# Designing a nanobody against a DUF7344 protein

The target was a DUF7344 domain-containing protein from unclassified Candidatus Nanohaloarchaea.

Target sequence (possibly one domain of the protein): MSLDDTLRLLADEKRRDMLYALEKSDSDSFTYSEVIDALREGGEEMEDYRERLRLEMSHVHLPKMEVNGVVDYDESSEVITYESNEEIRELLGFVEELD

Starting nanobody, numbered sequentially along the chain: EVQLVESGGGLVQPGGSLRLSCAASGRTSSLAIMAWFRQAPGQEREFVAGIILRTGRTLYADSVRGRFTNSRDNSKNTLYLQMNSLRAEDTAVYYCAAIELTLSGDNYDLSIRYYWGQGTLVTVSS

In silico complex, binder last:
């Protein structure tokens, strides 16, 4: 995976938040619900919001992450497998410190 | 606004070593990353090695890990690539890149801007 591809993957704030959640976990396998729960801050519990996140994740973010070899995912089981990536870790840390 | 000048390319035998340099000048304060990319004939440009300027952390493509080392001088305006244990597949034009990253204030999307040098040819051949 090239640096350019990695930076483009990190361009979207929600995708950065997904990757941060995946990197912080001790597990390499996640359900869609687990990732959606990690993206929710401040206690937002509306079912419509959860469904919009699920659709955006499954149709936009997971495909881009899979094409770059960062995740594998299965829509029927709603399971995501994450492969830890040193470039992602280092660049996420940098982007989080941008002012 | 940012100028990059590479040097150090040449012909070297397999197993040999070569050191590339990249001098950056101009408006360098906004740069986040300096990196080396390479492009072999008929192939897409690929990432080789990079350094995050703020922290000094280095990043490497798997194909060069353990053989290539990024470093910079104390002024942090010159990036070096030490290439050891060179192989025929390392033959390429090597480009220095400087990368500016900014966050949009409205939606926090990351803007990515590249500045490129002209490239220096490395040929690994018997």
């Amino acid at each position: 995976m090239s640096l350019d591809d990695t930076l483009r993957l990190l361009a979207d704030e929600k995708r950065r938040d997904m990757l941060y959640a995946l990197e912080k976990s001790d597990s390499d396998s996640f359900t869609y619900s687990e990732v959606i729960d990690a993206l929710r801050e401040g206690g937002e519990e509306m079912e419509d919001y959860r469904e919009r996140l699920r659709l955006e994740m499954s149709h936009v973010h997971l495909p881009k992450m899979e094409v770059n070899g960062v995740v594998d995912y299965d829509e029927s089981s709603e399971v995501i497998t994450y492969e830890s990536n040193e470039e992602i870790r280092e660049l996420l840390g940098f982007v989080e410190e941008l002012d | 606004e940012v100028q990059l000048v590479e040097s150090g390319g040449g012909l070297v035998q397999p197993g040999g070593s070569l050191r590339l340099s990249c001098a950056a000048s101009g408006r360098t304060s906004s740069l986040a990353i300096m990196a080396w990319f390479r492009q072999a004939p008929g192939q897409e440009r690929e990432f080789v090695a990079g350094i995050i300027l703020r922290t000094g952390r280095t990043l490497y493509a798997d194909s060069v890990r353990g053989r290539f080392t990024n470093s910079r001088d104390n002024s942090k305006n010159t990036l070096y690539l030490q290439m050891n244990s060179l192989r025929a597949e390392d033959t390429a034009v090597y480009y220095c890149a400087a990368i500016e990253l900014t966050l949009s204030g409205d939606n926090y999307d990351l803007s990515i801007r590249y500045y490129w040098g002209q490239g220096t040819l490395v040929t690994v051949s018997s």

All structures and binding effects described here were predicted by computation, and none was measured.

Design 1. The binder's CDR3 received four swaps: Tyr108 to His, Leu110 to Lys, Ile112 to Leu and Tyr114 to Leu. Predicted affinity decreased sharply, and the starting design remained the reference. No reliable pose emerged, leaving only the old contacts as evidence. Leu110 had formed a backbone hydrogen bond with target Ala11 while resting against Ala11 and Val95, a nonpolar setting that probably suited a charged lysine poorly. Tyr114 had hydrogen-bonded to target Asp4, which a leucine side chain cannot do. Tyr108 had touched target Glu13, and Ile112 had lain against target Leu7 and Arg8. Any of these swaps could have contributed.

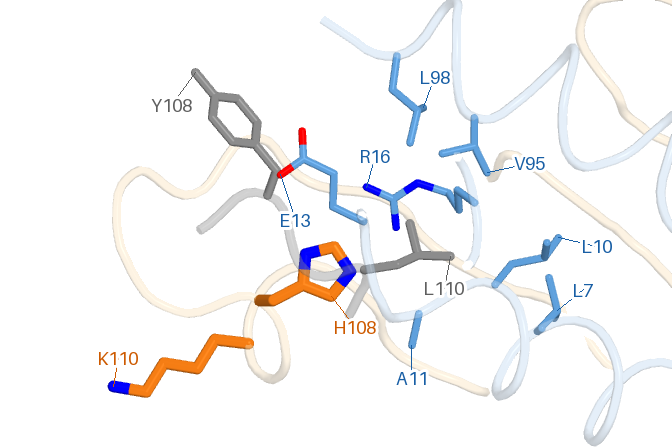
Leu110 to Lys and Tyr108 to His, laid onto the earlier pose near target Ala11, Glu13, Arg16 and Val95, with old side chains in gray, new ones in orange and target residues in blue. These views use one predicted model apiece and draw its polar contacts as dashes; the text counts only contacts that most of the models share.

Design 2. Ile33 to Leu in CDR1 and Arg57 to Val in CDR2 left predicted affinity about the same, and the reference stood. Ile33 had only grazed target Leu3, Leu7 and Leu91, whereas leucine settled against Leu3 and Leu91. Val57 stayed in contact with target Glu90 but lacked the arginine's salt bridge. A gain in packing may have offset the lost charge pair, or neither may have mattered much.

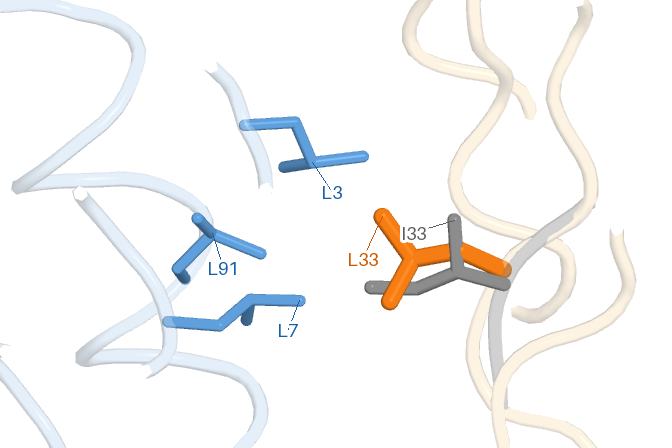
Ile33 to Leu beside target Leu3, Leu7 and Leu91.

Design 3. Ile99 to Val and Leu110 to Pro, both in CDR3, were computed to be strongly unfavorable and were dropped. The complex could not be modelled with confidence. Ile99 had touched target Leu3 and Leu7, and valine offered less reach. Proline lacks an amide hydrogen and restricts the backbone, so it may have disrupted the main-chain pairing of position 110 with target Ala11, along with the contact with Val95. The two effects could not be separated.

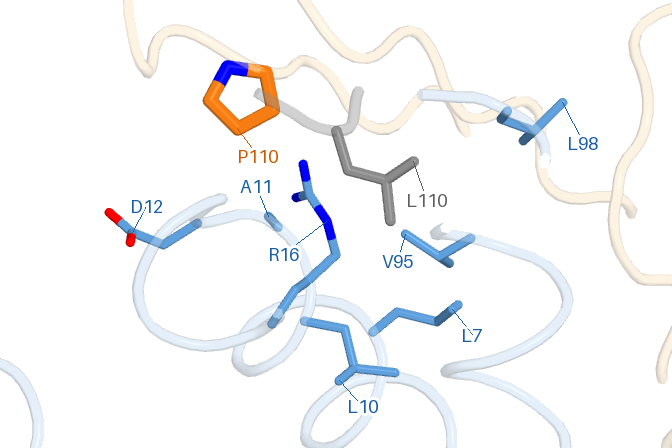
Leu110 to Pro among target Leu7, Ala11, Arg16 and Val95.

Design 4. This design combined Ile33 to His, Arg57 to Thr, Leu101 to Ala and Tyr108 to Phe. It was predicted to bind far worse and was set aside, again without a dependable pose. Leu101 in CDR3 had contacted both Leu7 and Phe94 of the target, and alanine would have left much of that space empty. His33 would have brought a polar ring close to the target's leucines. These seemed the likelier causes, since design 2 had tolerated the loss of Arg57, but no swap was isolated.

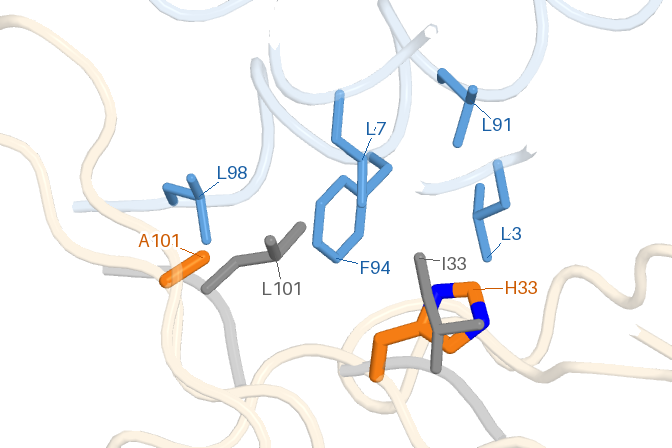
Ile33 to His and Leu101 to Ala near target Leu3, Leu7, Leu91 and Phe94.

Design 5. With Asn107 to Lys and Tyr108 to Phe in CDR3, predicted affinity was essentially unchanged, so neither swap was kept. Lys107, like the asparagine, only brushed target Glu13 and formed no salt bridge. Phe108 preserved the contact with Glu13 and the backbone hydrogen bond to target Arg16, suggesting that the tyrosine hydroxyl was dispensable. Elsewhere, binder Thr55 gained a hydrogen bond to target Glu90.

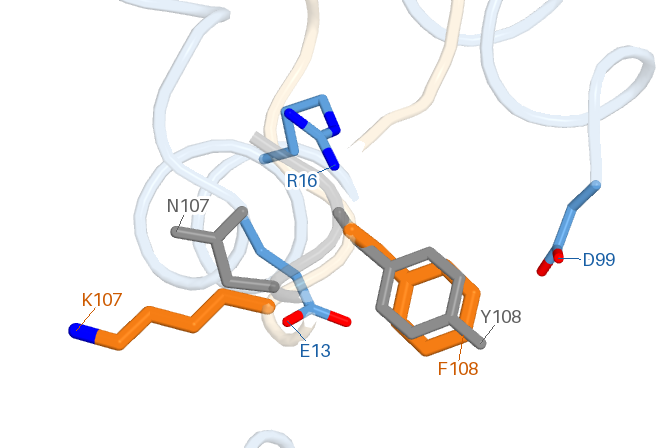
Tyr108 to Phe and Asn107 to Lys near target Glu13, Arg16 and Asp99.

Design 6. Thr55 to Arg in CDR2 and Asn107 to Thr in CDR3 were predicted to boost binding, and this design became the reference. Thr55 had made no consistent contact in the starting design. Arginine reached far enough to form a salt bridge with target Glu90 and lie against Phe94. Its long hydrocarbon stem and positive tip suited a helix surface where an aromatic ring sat between glutamates. Thr107 remained at the fringe of target Glu13, so Arg55 was the more plausible source of the gain, although it was not tested alone.

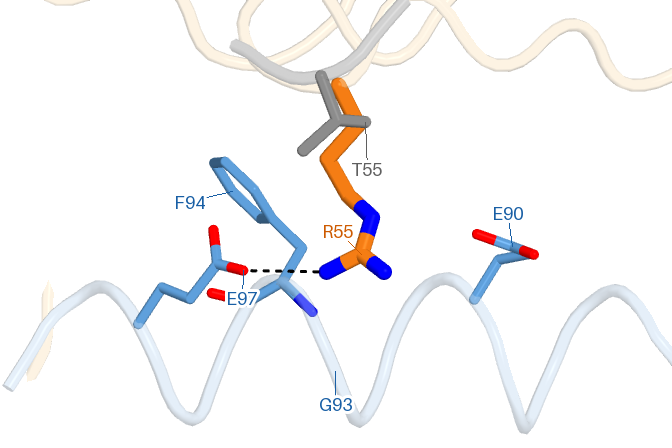
Thr55 to Arg beside target Glu90, Phe94 and Glu97.

Design 7. Ser104 to Asn and Asp109 to Asn were made in CDR3. Predicted affinity increased, and both were carried into the new reference. Asp109 had hydrogen-bonded to the backbone of target Glu13, but its negative charge sat close to target Asp12. Asparagine kept the bond in a neutral side chain of similar shape, which probably relieved the repulsion. Position 104 had no lasting target contact before or after, though an effect on loop shape remained possible. Framework Phe47 also picked up a contact with target Ser2.

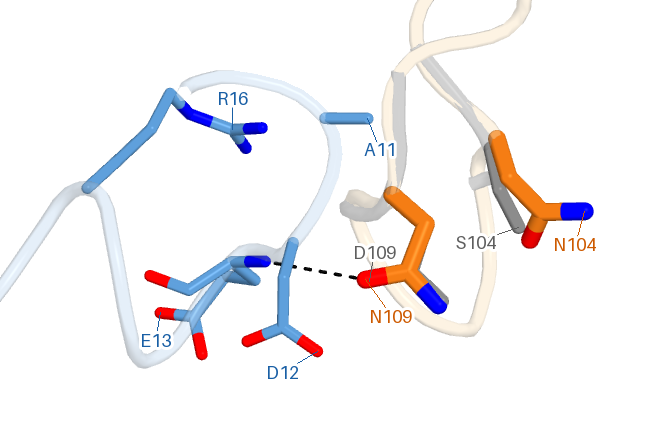
Asp109 to Asn and Ser104 to Asn, shown with target Ala11, Asp12, Glu13 and Arg16.

Design 8. Arg55 to Tyr and Ile99 to Phe were expected to reduce affinity and were not retained. In the reference, Arg55 formed salt bridges with target Glu90 and Glu97. Tyrosine still lay against Phe94 and hydrogen-bonded to Glu97, but could not pair charges. Phe99 extended that position's contacts from target Leu7 to Leu3 and Asp4, and binder Ile112 and Tyr114 engaged target Arg8. Meanwhile, binder Ile33 lost target Leu3 and binder Ile52 lost Glu90. The added contacts apparently did not make up for these losses and the missing charge.

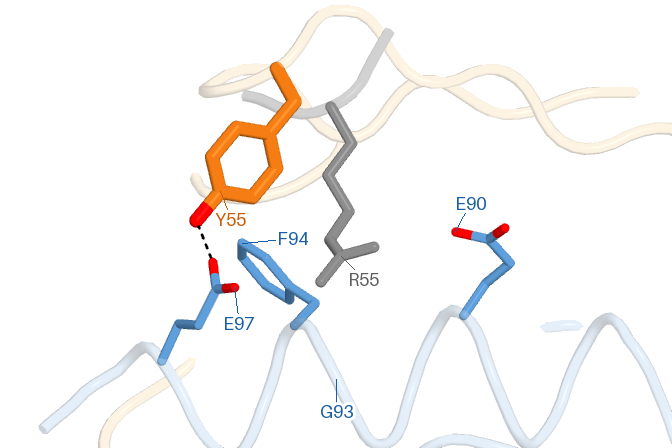
Arg55 to Tyr beside target Glu90, Phe94 and Glu97.

Design 9. Four swaps were spread across the loops: Ala32 to Ser, Arg57 to Ala, Leu103 to Ile and Tyr108 to Gly. The combination was computed to be favorable and replaced the reference. Ser32 in CDR1 kept the contact with target Phe94. Ala57 still touched target Glu90 but gave up salt bridges to Glu86 and Glu90, while framework Arg65 began pairing with Glu86. Ile103 in CDR3 held on to target Leu98 and no longer touched Asp99. Gly108 lost the contact with target Glu13 yet retained the backbone hydrogen bond to Arg16. These contacts did not readily explain the gain, but they suggested that large side chains were unnecessary at 57 and 108.

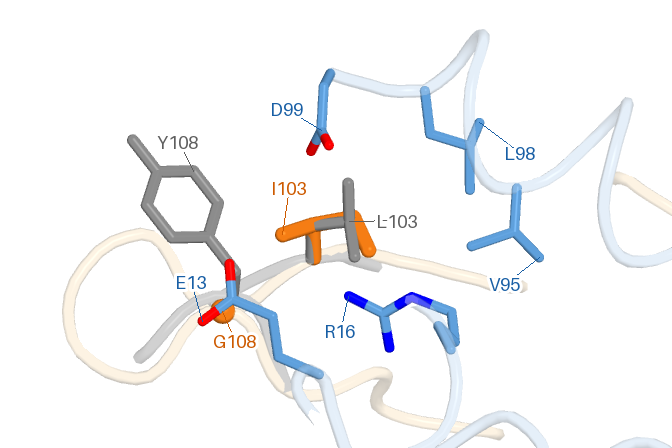
Leu103 to Ile and Tyr108 to Gly near target Glu13, Arg16, Leu98 and Asp99.

Design 10. Ser32 to Asp and Thr58 to Leu were computed to be roughly neutral, and design 9 stayed the reference. Asp32 touched target Phe94 as serine and alanine had, so this position seemed to accept several small side chains. In CDR2, Leu58 only skimmed target Glu86, as threonine had. A new hydrogen bond from binder Arg55 to the backbone of target Glu90 brought no evident benefit.

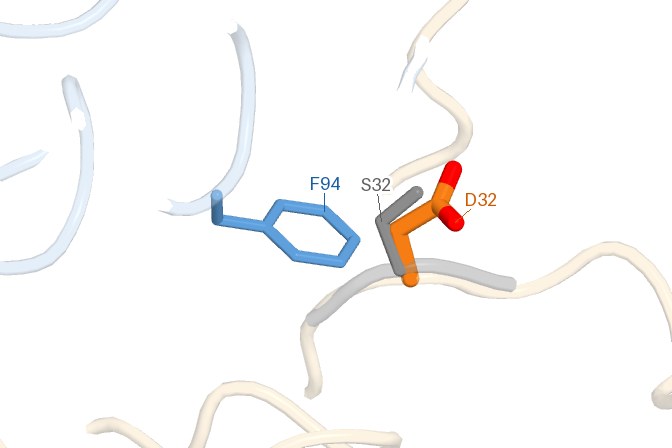
Ser32 to Asp next to target Phe94.

Design 11. Arg54 to Lys in CDR2 and Thr102 to Pro in CDR3 made little difference to predicted affinity and were not adopted. Lys54 made only glancing contact with target Phe94, where arginine had rested. Neither residue at 102 engaged the target steadily, which may explain why proline was tolerated there. Binder Ile112 gained target Arg8, while Leu101 lost target Phe94 and Arg65 lost its salt bridge to target Glu86.

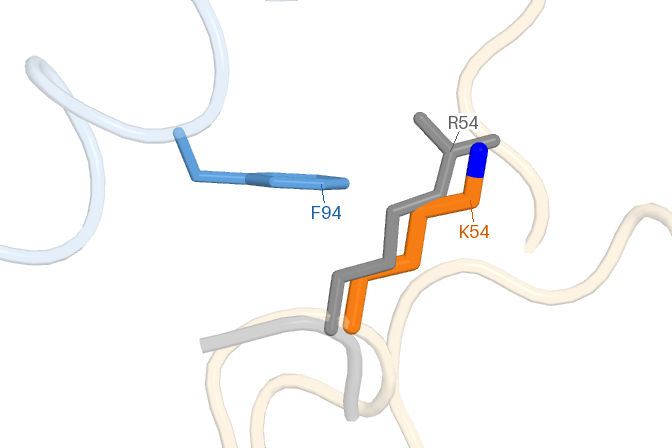
Arg54 to Lys next to target Phe94.

Design 12. Arg54 to Lys was next paired with Thr58 to Leu. The design was predicted to bind about as well as the reference, which was retained. Lys54 again sat loosely against target Phe94, and Leu58 made no stable contact. Binder Leu59 lost target Glu90, and the salt bridge from binder Arg65 to target Glu86 disappeared again, suggesting that this bridge contributed little.

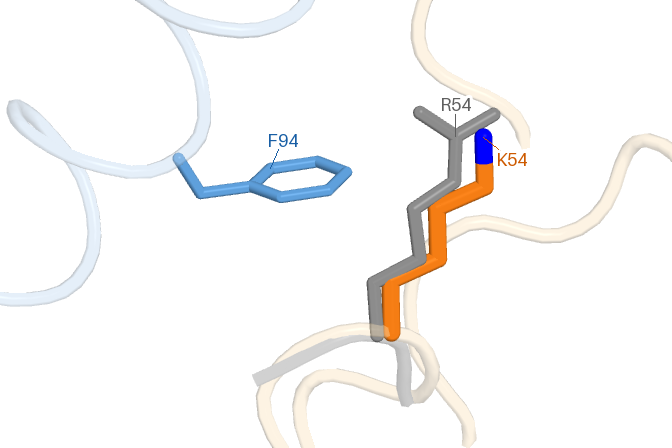
Arg54 to Lys, shown with target Phe94.

Design 13. Arg54 to Lys together with Gly105 to Pro was expected to leave affinity much as it was, and the reference did not change. This time Lys54 kept the full contact with target Phe94. Position 105 in CDR3 had no steady contact as either glycine or proline. Across these designs, lysine and arginine appeared interchangeable at 54.

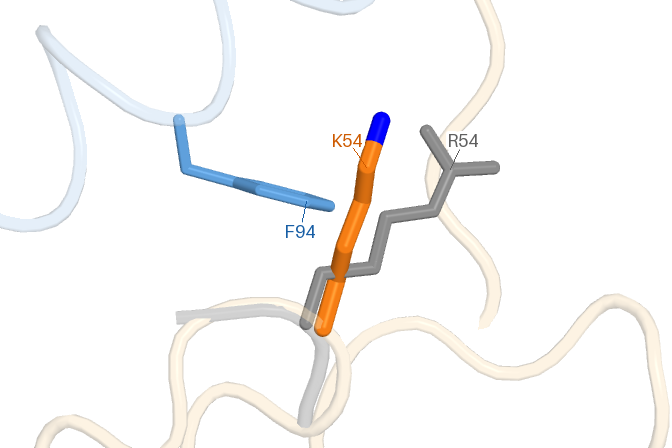
Arg54 to Lys alongside target Phe94.

Design 14. The swaps were Arg55 to Asn, Ile99 to Val, Ile103 to Leu and Gly108 to Asp. They were predicted to diminish binding and were discarded. The short, neutral Asn55 lost Glu90, Phe94 and Glu97 on the target, although binder Arg54 took up a salt bridge with Glu97. Binder Ala57 also lost Glu90, and Val99 scarcely reached target Leu7. Leu103 touched target Leu98 and Asp99, as it had before design 9. Asp108 kept the backbone bond to target Arg16 and touched Glu13, but placed a negative charge near Asp99. Lost salt bridges, looser packing and repulsion could all have contributed. A pose did survive with Val99, which pointed toward Pro110 as the greater problem in design 3.

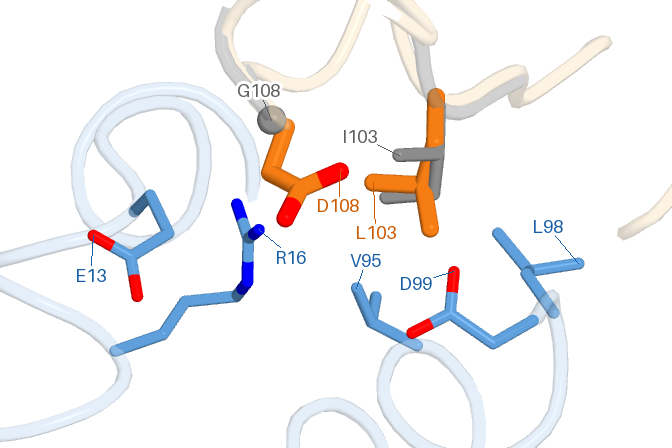
Ile103 to Leu and Gly108 to Asp near target Glu13, Arg16, Leu98 and Asp99.

Design 15. Ile52 to Gln, Arg55 to Asn, Gly108 to Tyr and Asn109 to Tyr were introduced together. Predicted affinity decreased, and the reference held. Ile52 in CDR2 had fitted against target Glu90, Leu91 and Phe94, whereas the polar glutamine retained only Phe94. Asn55 again had no steady contact, and binder Ala57 and Arg65 lost their partners. Tyr108 restored the contact with target Glu13, while Tyr109 traded the hydrogen bond to that residue's backbone for contact with target Ala11. Binder Leu110 and Ile112 gained target Leu10 and Arg8, respectively, but this apparently could not offset the weaker hold of CDR2.

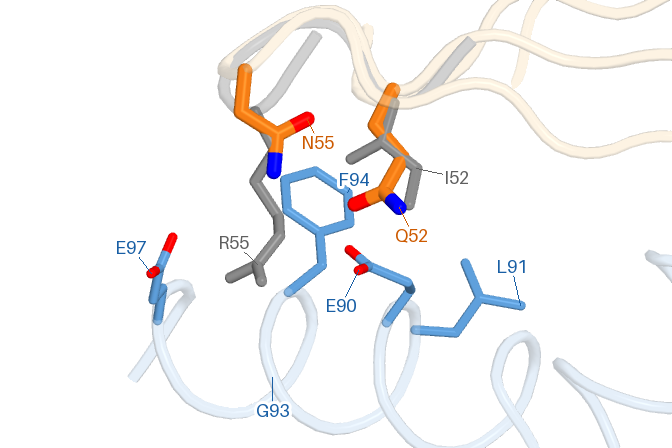
Ile52 to Gln and Arg55 to Asn beside target Glu90, Leu91, Phe94 and Glu97.

Design 16. Ile52 to Met and Asn109 to Tyr were expected to reduce affinity greatly and were not carried forward. No trustworthy pose was obtained. Methionine is nonpolar but longer and more flexible than isoleucine, and may have fitted poorly against target Glu90, Leu91 and Phe94. Tyr109 probably forfeited the hydrogen bond to target Glu13 again. Because design 15 had kept a pose with Tyr109, suspicion fell on Met52 or the combination, though the size of the drop went unexplained.

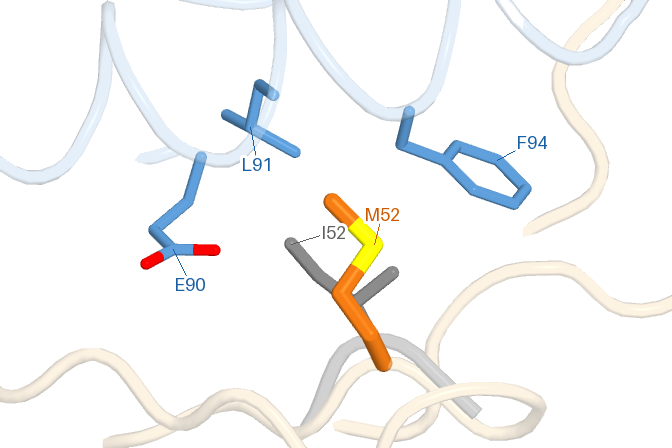
Ile52 to Met, laid onto the earlier pose beside target Glu90, Leu91 and Phe94.

Design 17. With Ser32 to Ala and Ile103 to Asp, the binder was predicted to bind worse, and neither swap was kept. Ala32 still touched target Phe94. Asp103 lost the contact with target Leu98 that both leucine and isoleucine had made. A short, charged side chain was a poor partner for a leucine next to the target's acidic Asp99, making this the likelier cause. Binder Leu110 and Ile112 gained target Arg16 and Arg8, respectively, while binder Arg65 lost target Glu86.

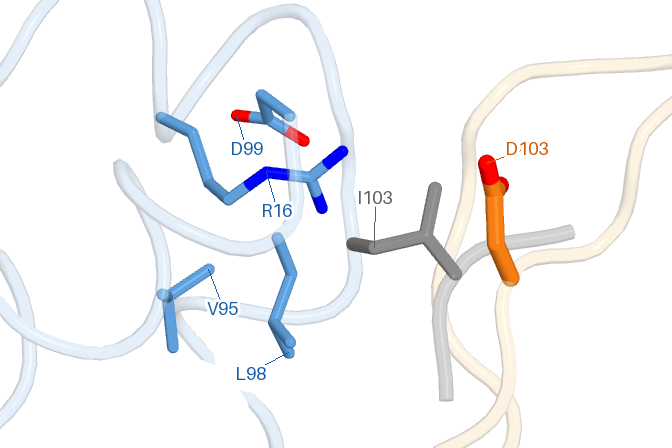
Ile103 to Asp near target Val95, Leu98 and Asp99.

Design 9 was the best overall and was predicted to bind far better than the start, with moderate confidence in its modelled interface. It carried Ala32 to Ser, Thr55 to Arg, Arg57 to Ala, Leu103 to Ile, Ser104 to Asn, Asn107 to Thr, Tyr108 to Gly and Asp109 to Asn.

Final sequence: EVQLVESGGGLVQPGGSLRLSCAASGRTSSLSIMAWFRQAPGQEREFVAGIILRRGATLYADSVRGRFTNSRDNSKNTLYLQMNSLRAEDTAVYYCAAIELTINGDTGNLSIRYYWGQGTLVTVSS

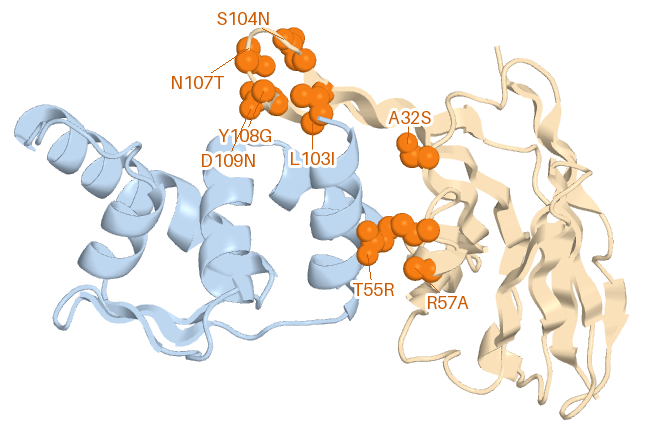
The whole final complex, with the target in pale blue, the binder in pale orange and side chains that differ from the start as orange spheres.

The predictions favored covering the target's nonpolar helix surfaces with well-fitted aliphatic side chains, though every design combined swaps and each position's role was therefore inferred. Binder Ile33, Ile99, Leu101 and Ile112 gathered around target Leu7, with Ile33 and Phe47 covering Leu3. Binder Ile52 met Leu91 and Phe94, Leu59 also met Leu91, and a nonpolar residue at 103 covered Leu98. Leu110 combined contact with target Val95 and a backbone bond to Ala11.

Around this core, the predictions favored arginine at binder position 55, lying against target Phe94 and pairing with Glu90 and Glu97. They also favored neutral asparagine at 109, bonded to the backbone of target Glu13, and retained the bond from binder Tyr114 to target Asp4. Position 108 seemed to need mainly its backbone bond to target Arg16, while 32, 54, 57, 58, 102, 105 and 107 tolerated the right small or peripheral changes. The predictions argued against acidic side chains near target Asp12 and Asp99, removing the charge at 55, shrinking 99 or 101, and replacing Ile52 or Leu110.